A phenylalanine on a helix stands out at this site on the YrhB domain-containing protein from Pasteurella, its ring surrounded by side chains of the starting nanobody. Much of the remaining site consists of loops.

Target sequence, possibly one domain of the protein: MITKQYAQNKIEKLLKSDFKDQVVILEEATIESKFCWVFFYQSKKYIETQDFSYQLAGNAPYIVSKIDGAIEETGTAYNIAHYIDIFENKMKRSKI

Starting nanobody: EVQLVESGGGLVQAGGSLRLSCVASGITLSGRQLAWYRQPPGNERDWVATISGGSTHYADSVKGRFTVSRDNAKNTLYLQMNSLEPEDTATYYCWDFNGVIWGQGTLVTVSS

A model of the two together, with the target as the first chain:
Amino acid sequence: MITKQYAQNKIEKLLKSDFKDQVVILEEATIESKFCWVFFYQSKKYIETQDFSYQLAGNAPYIVSKIDGAIEETGTAYNIAHYIDIFENKMKRSKI
Amino acid sequence: EVQLVESGGGLVQAGGSLRLSCVASGITLSGRQLAWYRQPPGNERDWVATISGGSTHYADSVKGRFTVSRDNAKNTLYLQMNSLEPEDTATYYCWDFNGVIWGQGTLVTVSS
């Protein structure tokens, strides 16, 4: 099982590759589920200024497996519970 | 299941007005941070307006022409669009920052 901090570091690296230093993980919003963590992120400039023109939308959160650290991007067509259920059901079917 | 469904789009002449609606099901919109975005043909989605608590905020290109509002009794977010210009032509989407979810979009076409 990987640690939460290891999983968060993987997402921070992914976000730096995609956005450089422009985004930050919303640590207070992180969800823990049986087989995964879910990490949400937002624009640093929005956090710092509260200027809504910088606030990200469409920024789907990332799921990280507790088992192997595999990263899955979720979506914004359904709420996060839907994507967690899909992931958790896949893990149960793989008998982990 | 949570859904946001936009409606009220259509064809309108420049200078005209439209009111868009975004009806939510599976969640209550009261107290949420909600926004309208628009996607012009062949372009990225652009921020239009946000309602957060009791305050409203607008992109410079729509200030004074567009008004965002929320009717909690109808669980609906609105966008009143006045003095429409051809540059306002786009698919309009509502977005729930709390739920991290888009609506399906409604097309607005403004003809000159």
């Amino acid at each position: 099982m990987i640690t939460k901090q290891y999983a968060q570091n993987k997402i921070e690296k992914l976000l730096k590759s995609d956005f450089k230093d422009q985004v930050v993980i919303l640590e207070e919003a992180t969800i823990e589920s049986k087989f995964c963590w879910v990490f949400f992120y937002q624009s640093k400039k929005y956090i710092e200024t509260q200027d809504f023109s910088y606030q990200l939308a469409g920024n789907a959160p990332y799921i990280v497996s507790k088992i192997d650290g595999a990263i899955e991007e979720t979506g914004t067509a359904y709420n996060i519970a839907h994507y967690i259920d899909i992931f958790e059901n896949k893990m149960k079917r793989s008998k982990i | 299941e949570v859904q946001l469904v936009e409606s009220g789009g259509g064809l309108v002449q420049a200078g005209g007005s439209l009111r868009l609606s975004c009806v939510a099901s599976g969640i209550t919109l009261s107290g949420r941070q909600l926004a309208w975005y628009r996607q012009p043909p062949g372009n990225e989605r652009d921020w239009v307006a946000t309602i957060s608590g009791g305050s409203t905020h607008y992109a410079d290109s729509v200030k004074g022409r567009f008004t965002v509002s929320r009717d909690n009794a109808k669980n609906t977010l609105y966008l009143q669009m006045n003095s429409l210009e051809p540059e306002d032509t786009a698919t309009y989407y509502c977005w729930d920052f709390n739920g991290v979810i888009w609506g399906q979009g409604t097309l607005v076409t403004v003809s000159s």

All structures and binding changes here are computer predictions, not measurements. Numbering runs sequentially along each chain and follows no antibody scheme. Each mutant is built on, and compared with, the best design so far, called the template.

## Mutant 1

What do Q33I in CDR1 and T50N in CDR2 do together?

Result: Predicted affinity falls sharply. In the template, binder Gln33 hydrogen-bonds to target Tyr46 and Gln55, while binder Thr50 rests against target Phe52. Isoleucine's side chain cannot form those bonds, and asparagine may suit the ring less well. The mutant has no reliable pose, so these are inferences. Neither swap is kept.

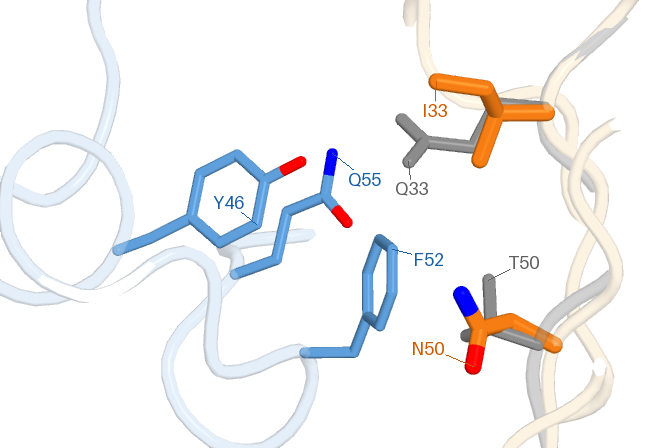
Q33I and T50N are overlaid on the template's pose, with old side chains gray, new ones orange, and target Tyr46, Phe52 and Gln55 blue. Here and below, any dashes link polar atoms that lie close in one sampled model; the text counts only contacts that most of the models share.

## Mutant 2

How does S52L in CDR2 fare with V100A in CDR3?

Result: The pair is predicted to boost binding, giving a new template. Binder Leu52 only grazes target Phe52, where serine sits snugly, and binder position 100 trades target Phe40 for Pro61. Elsewhere, binder Gly99 gains a backbone hydrogen bond with target Ile80, binder Ile101 reaches target Asn79, and binder Gln33 loses its bond to target Tyr46. The smaller alanine may let CDR3 settle closer, though neither swap is tested alone.

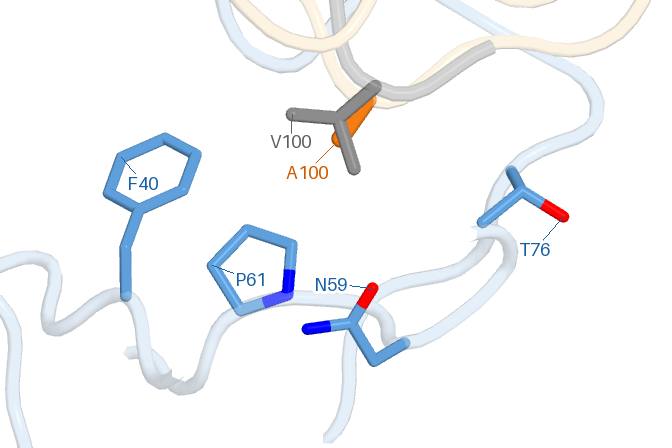
V100A is shown with target Phe40, Asn59, Pro61 and Thr76.

## Mutant 3

What follows from F97K and G99N, both in CDR3?

Result: The predicted effect is strongly negative, and the template stays. Its Phe97 lies against target Gln55 and Ala57, and its Gly99 bonds to the backbone of target Ile80. The mutant cannot be placed reliably; losing the ring or crowding that bond could be responsible.

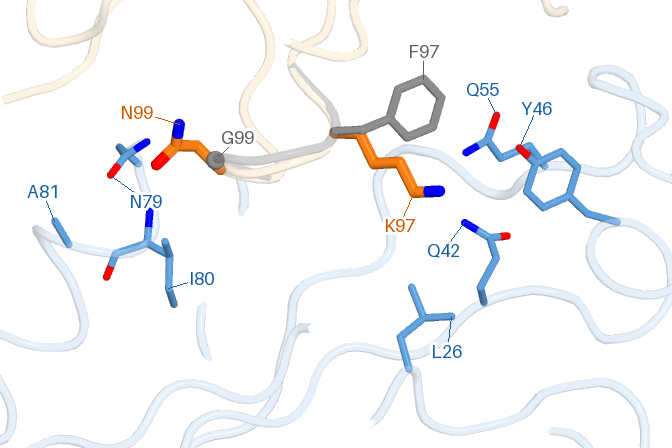
F97K and G99N are overlaid on the template's pose near target Tyr46, Gln55, Asn79 and Ile80.

## Mutant 4

What happens with L34I in CDR1 and H57S in CDR2?

Result: The mutant greatly underperforms in silico and is dropped. Binder Leu34 has no consistent target contact, whereas binder His57 leans on target Phe52. Serine may be too short to replace that ring, or isoleucine may disturb the nanobody's core, but the new pose is too uncertain to tell.

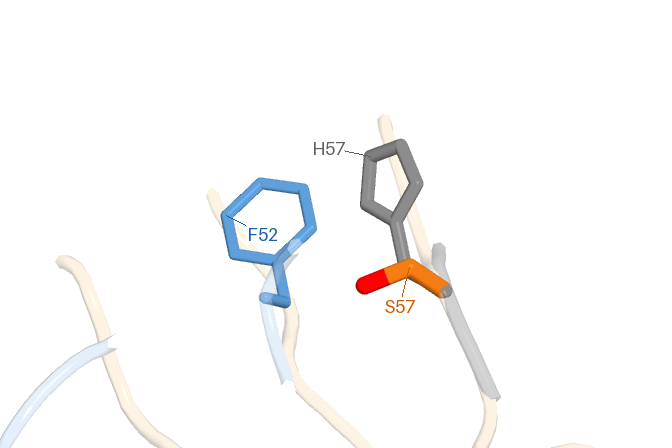
H57S is overlaid on the template's pose beside target Phe52.

## Mutant 5

How do H57L in CDR2 and G99W in CDR3 affect the design?

Result: They are predicted to diminish binding severely, and no dependable pose emerges. Leucine removes the histidine ring beside target Phe52, while tryptophan adds great bulk where the binder backbone meets target Ile80. Either could hurt, and both are discarded.

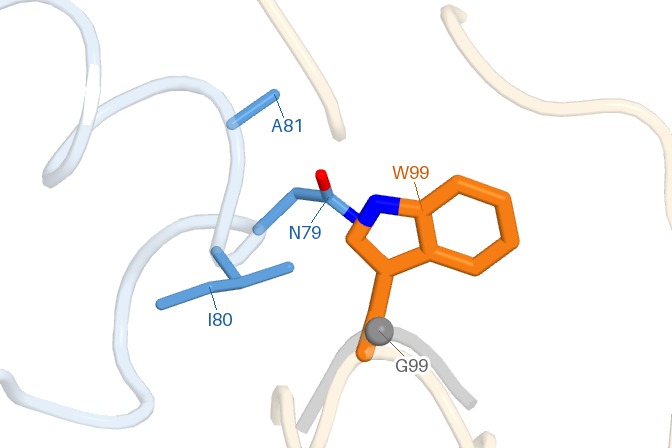
G99W is overlaid on the template's pose near target Asn79, Ile80 and Ala81.

## Mutant 6

What about Q33N in CDR1 with G99F in CDR3?

Result: Predicted affinity falls steeply, so the template stands. The mutant's placement is uncertain. Asparagine, one carbon shorter than glutamine, may miss the hydrogen bond to target Gln55, and phenylalanine may obstruct the backbone's approach to target Ile80.

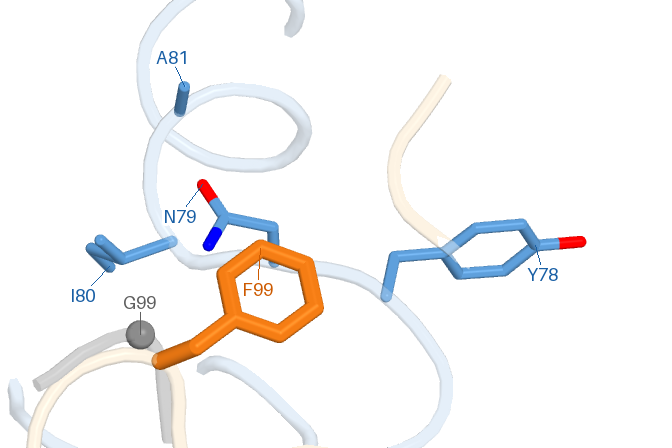
G99F is overlaid on the template's pose near target Tyr78, Asn79, Ile80 and Ala81.

## Mutant 7

What comes of T50Y in CDR2 and G99A in CDR3?

Result: The pair underperforms badly in silico, lacks a trustworthy pose and is set aside. Tyrosine may be too large for threonine's place against target Phe52. Alternatively, even alanine's methyl group may disfavor the backbone shape that lets glycine bond to target Ile80.

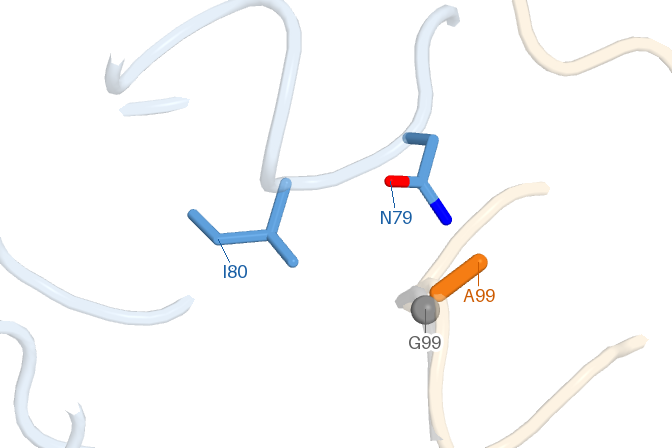
G99A is overlaid on the template's pose beside target Asn79 and Ile80.

## Mutant 8

How does the design respond to T50G in CDR2 and I101L in CDR3?

Result: The predicted effect is heavily negative, and neither swap survives. Glycine removes the side chain touching target Phe52, and leucine reshapes the one lying along target Ala77, Tyr78 and Asn79. Poorer packing is plausible, though the mutant's own contacts are unresolved.

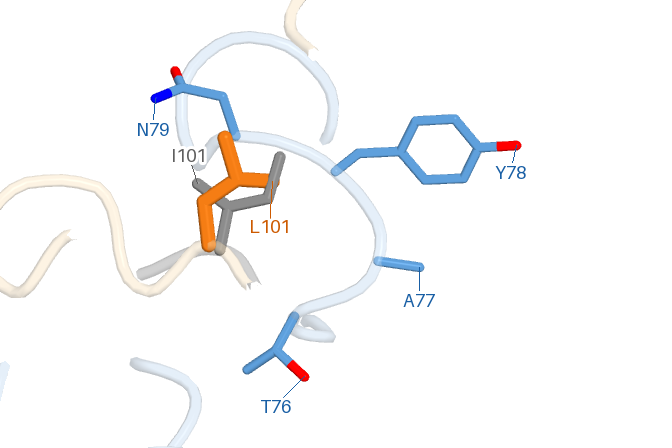
I101L is overlaid on the template's pose near target Thr76, Ala77, Tyr78 and Asn79.

## Mutant 9

What does W95Q in CDR3 do alone?

Result: It is predicted to diminish binding greatly, so tryptophan stays. Binder Trp95 covers target Ala57, Gly58 and Thr76, small loop residues that leave room for a broad, flat ring. Glutamine probably cannot fill that space, and the mutant finds no convincing pose.

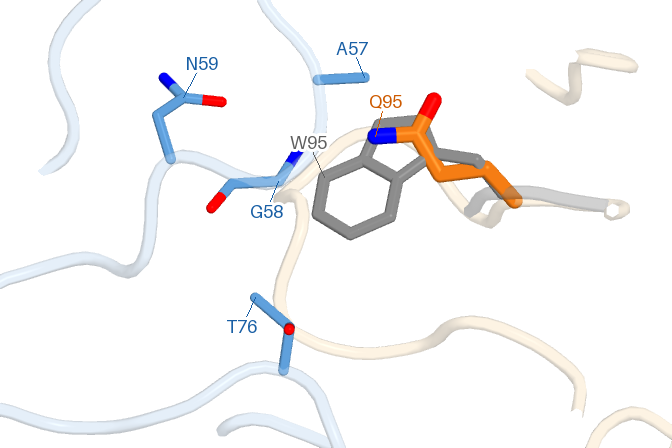
W95Q is overlaid on the template's pose among target Ala57, Gly58, Asn59 and Thr76.

## Mutant 10

What is the effect of L29I in CDR1 with N98D in CDR3?

Result: Predicted affinity rises, and both swaps enter the template. Binder position 29 has no lasting target contact before or after, and binder Asp98 skims target Phe40 and Ile80 just as asparagine does. The swap at 98 adds negative charge with little change in shape, but the contacts do not explain the gain.

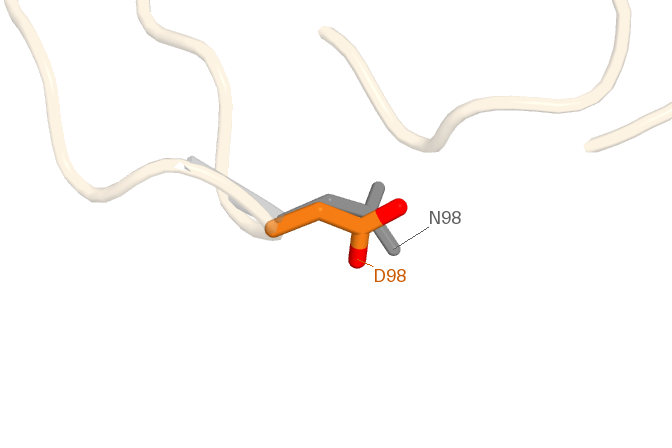
N98D is shown with no target residue close enough to draw.

## Mutant 11

How does H57R in CDR2 fare by itself?

Result: Predicted affinity falls far below the template's, and histidine is retained. Its compact ring sits against target Phe52, a fit that long, charged arginine may be unable to reproduce. No reliable pose shows where the arginine goes.

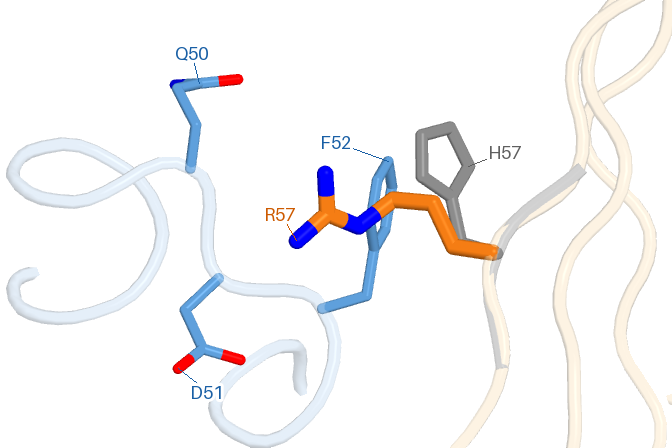
H57R is overlaid on the template's pose near target Gln50, Asp51 and Phe52.

## Mutant 12

What happens when CDR3 takes D98F?

Result: The mutant underperforms by a wide margin in silico, so aspartate remains. Both side chains only brush target Phe40 and Ile80, leaving the loss unexplained by contacts. A hydrophobic ring may be a liability where so little of it meets the target.

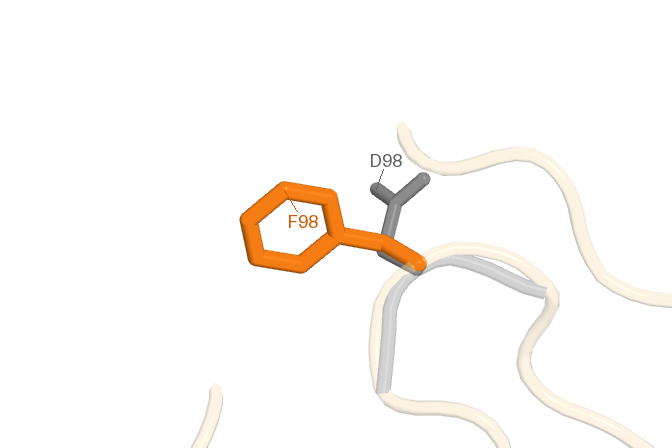
D98F is shown without target residues, as none lies near enough.

## Mutant 13

What do F97D and I101V do to CDR3?

Result: They are predicted to diminish binding sharply and are not kept. Aspartate puts a charge where a ring meets target Gln55 and Ala57, and valine trims the side chain along target Ala77, Tyr78 and Asn79. With the pose uncertain, losing the ring is a reasonable suspect but not a proven cause.

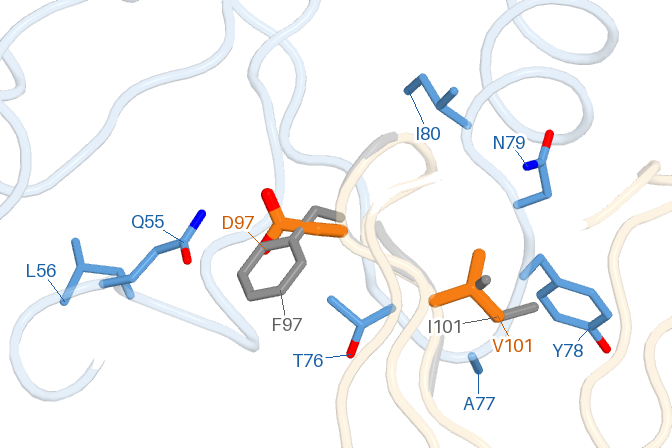
F97D and I101V are overlaid on the template's pose near target Gln55, Leu56, Ala77, Tyr78 and Asn79.

## Mutant 14

How do the aromatic swaps H57F in CDR2 and W95Y in CDR3 fare?

Result: The predicted effect is strongly negative, with no dependable pose, and the template holds. Phenylalanine lacks histidine's polar nitrogens beside target Phe52, and tyrosine offers less surface than tryptophan to target Ala57, Gly58 and Thr76. Aromatic character alone seems insufficient in at least one place.

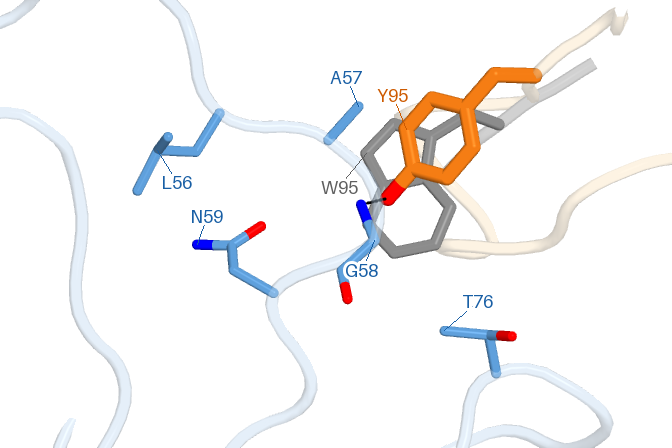
W95Y is shown with target Leu56, Ala57, Gly58, Asn59 and Thr76.

## Mutant 15

What follows from L52W in CDR2 and D98I in CDR3?

Result: Predicted affinity falls steeply, and both swaps are dropped. Binder Trp52 presses against target Phe52 more fully than leucine does, while binder Ile98 still only skims target Phe40 and Ile80. Added contact thus guarantees nothing. As with D98F, a hydrophobic residue in aspartate's place may carry the cost.

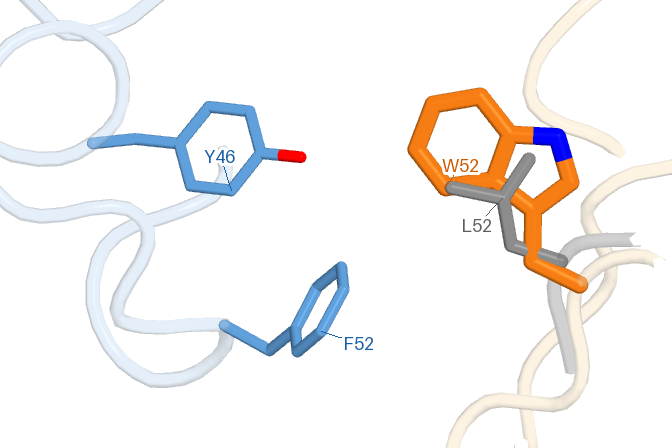
L52W is shown beside target Tyr46 and Phe52.

## Mutant 16

What about I27L in CDR1 with F97Y in CDR3?

Result: Predicted affinity is essentially unchanged, and the template is kept. Binder position 27 loses a faint contact with target Asn79. Binder Tyr97 still rests on target Gln55, though no longer on Ala57, suggesting that a similar ring preserves what matters here.

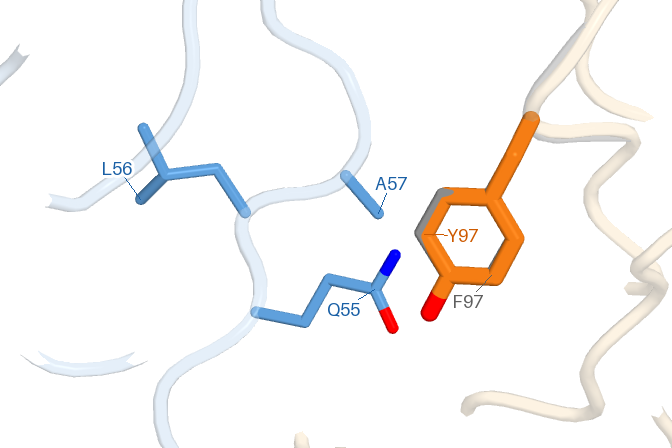
F97Y is shown with target Gln55, Leu56 and Ala57.

## Mutant 17

How does T50V in CDR2 combine with I101K in CDR3?

Result: The mutant heavily underperforms in silico and is discarded. Valine removes threonine's hydroxyl beside target Phe52, while lysine brings a positive charge to isoleucine's place along target Ala77, Tyr78 and Asn79. Either might be responsible, and the new contacts cannot be established.

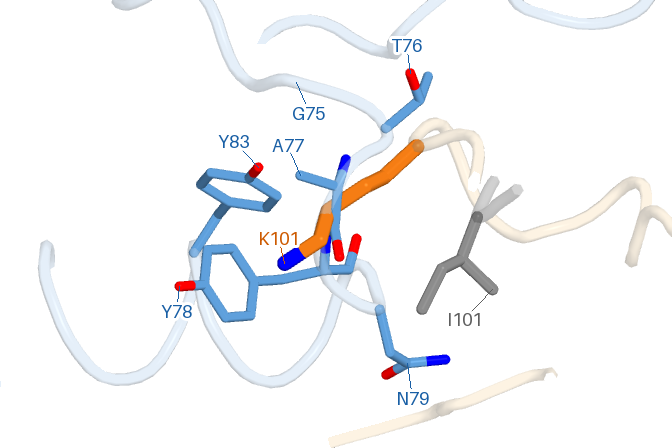
I101K is overlaid on the template's pose near target Thr76, Ala77, Tyr78, Asn79 and Tyr83.

## Mutant 18

What does I101Q in CDR3 do alone?

Result: It is predicted to boost binding and is carried forward. Binder Gln101 gives up isoleucine's contact with target Ala77 but stays against Tyr78 and Asn79. Its uncharged amide may suit these partly polar neighbors better, although no new hydrogen bond appears.

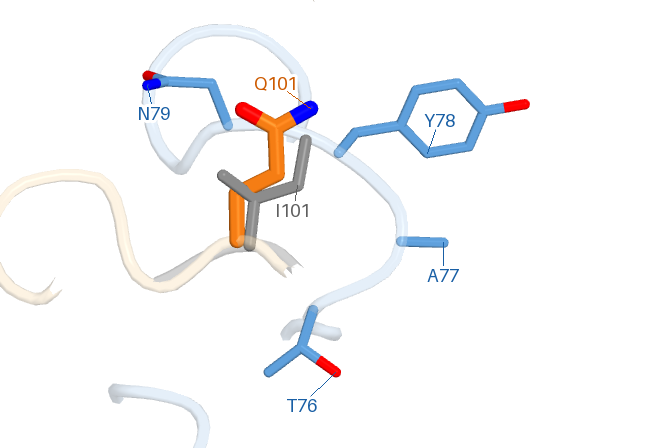
I101Q is shown with target Thr76, Ala77, Tyr78 and Asn79.

## What the predictions favor

Mutant 18 is the best design overall. It carries L29I, S52L, N98D, V100A and I101Q, and far outperforms the starting nanobody in silico, with a confidently predicted interface.

Final sequence: EVQLVESGGGLVQAGGSLRLSCVASGITISGRQLAWYRQPPGNERDWVATILGGSTHYADSVKGRFTVSRDNAKNTLYLQMNSLEPEDTATYYCWDFDGAQWGQGTLVTVSS

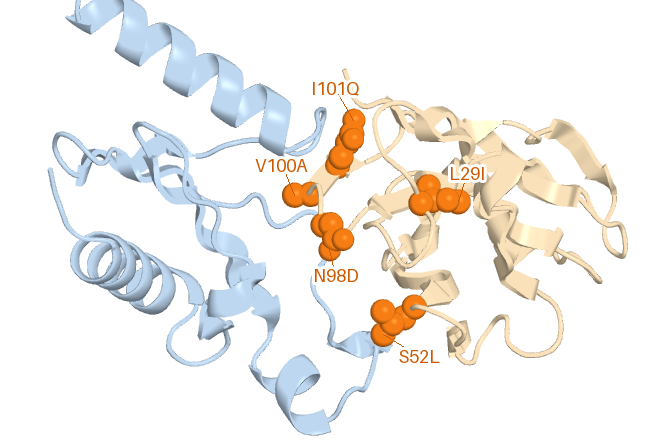
The final complex shows the target in pale blue and the binder in pale orange, with side chains that differ from the start as orange spheres.

Around target Phe52, the predictions favor a cradle of binder Trp47, Thr50, Leu52 and His57. Every mutant replacing Thr50 or His57 fares much worse, although only H57R is tested alone.

Across the target's loops, they favor broad rings. Binder Trp95 and Trp102 cover target Ala57 and Gly58, and phenylalanine, or apparently tyrosine, at binder position 97 rests on target Gln55, which also hydrogen-bonds to binder Gln33. Backbone bonds tie binder Gly99 to target Ile80 and binder Trp102 to target Thr76.

In the rest of CDR3, the favored residues are small or polar: Asp98, Gly99, Ala100 and Gln101, with the evidence for glycine and alanine coming only from paired swaps. The predictions argue against hydrophobic side chains at binder position 98, glutamine at 95 and arginine at 57, and, less directly, against losing the ring at 97 or adding a side chain at 99.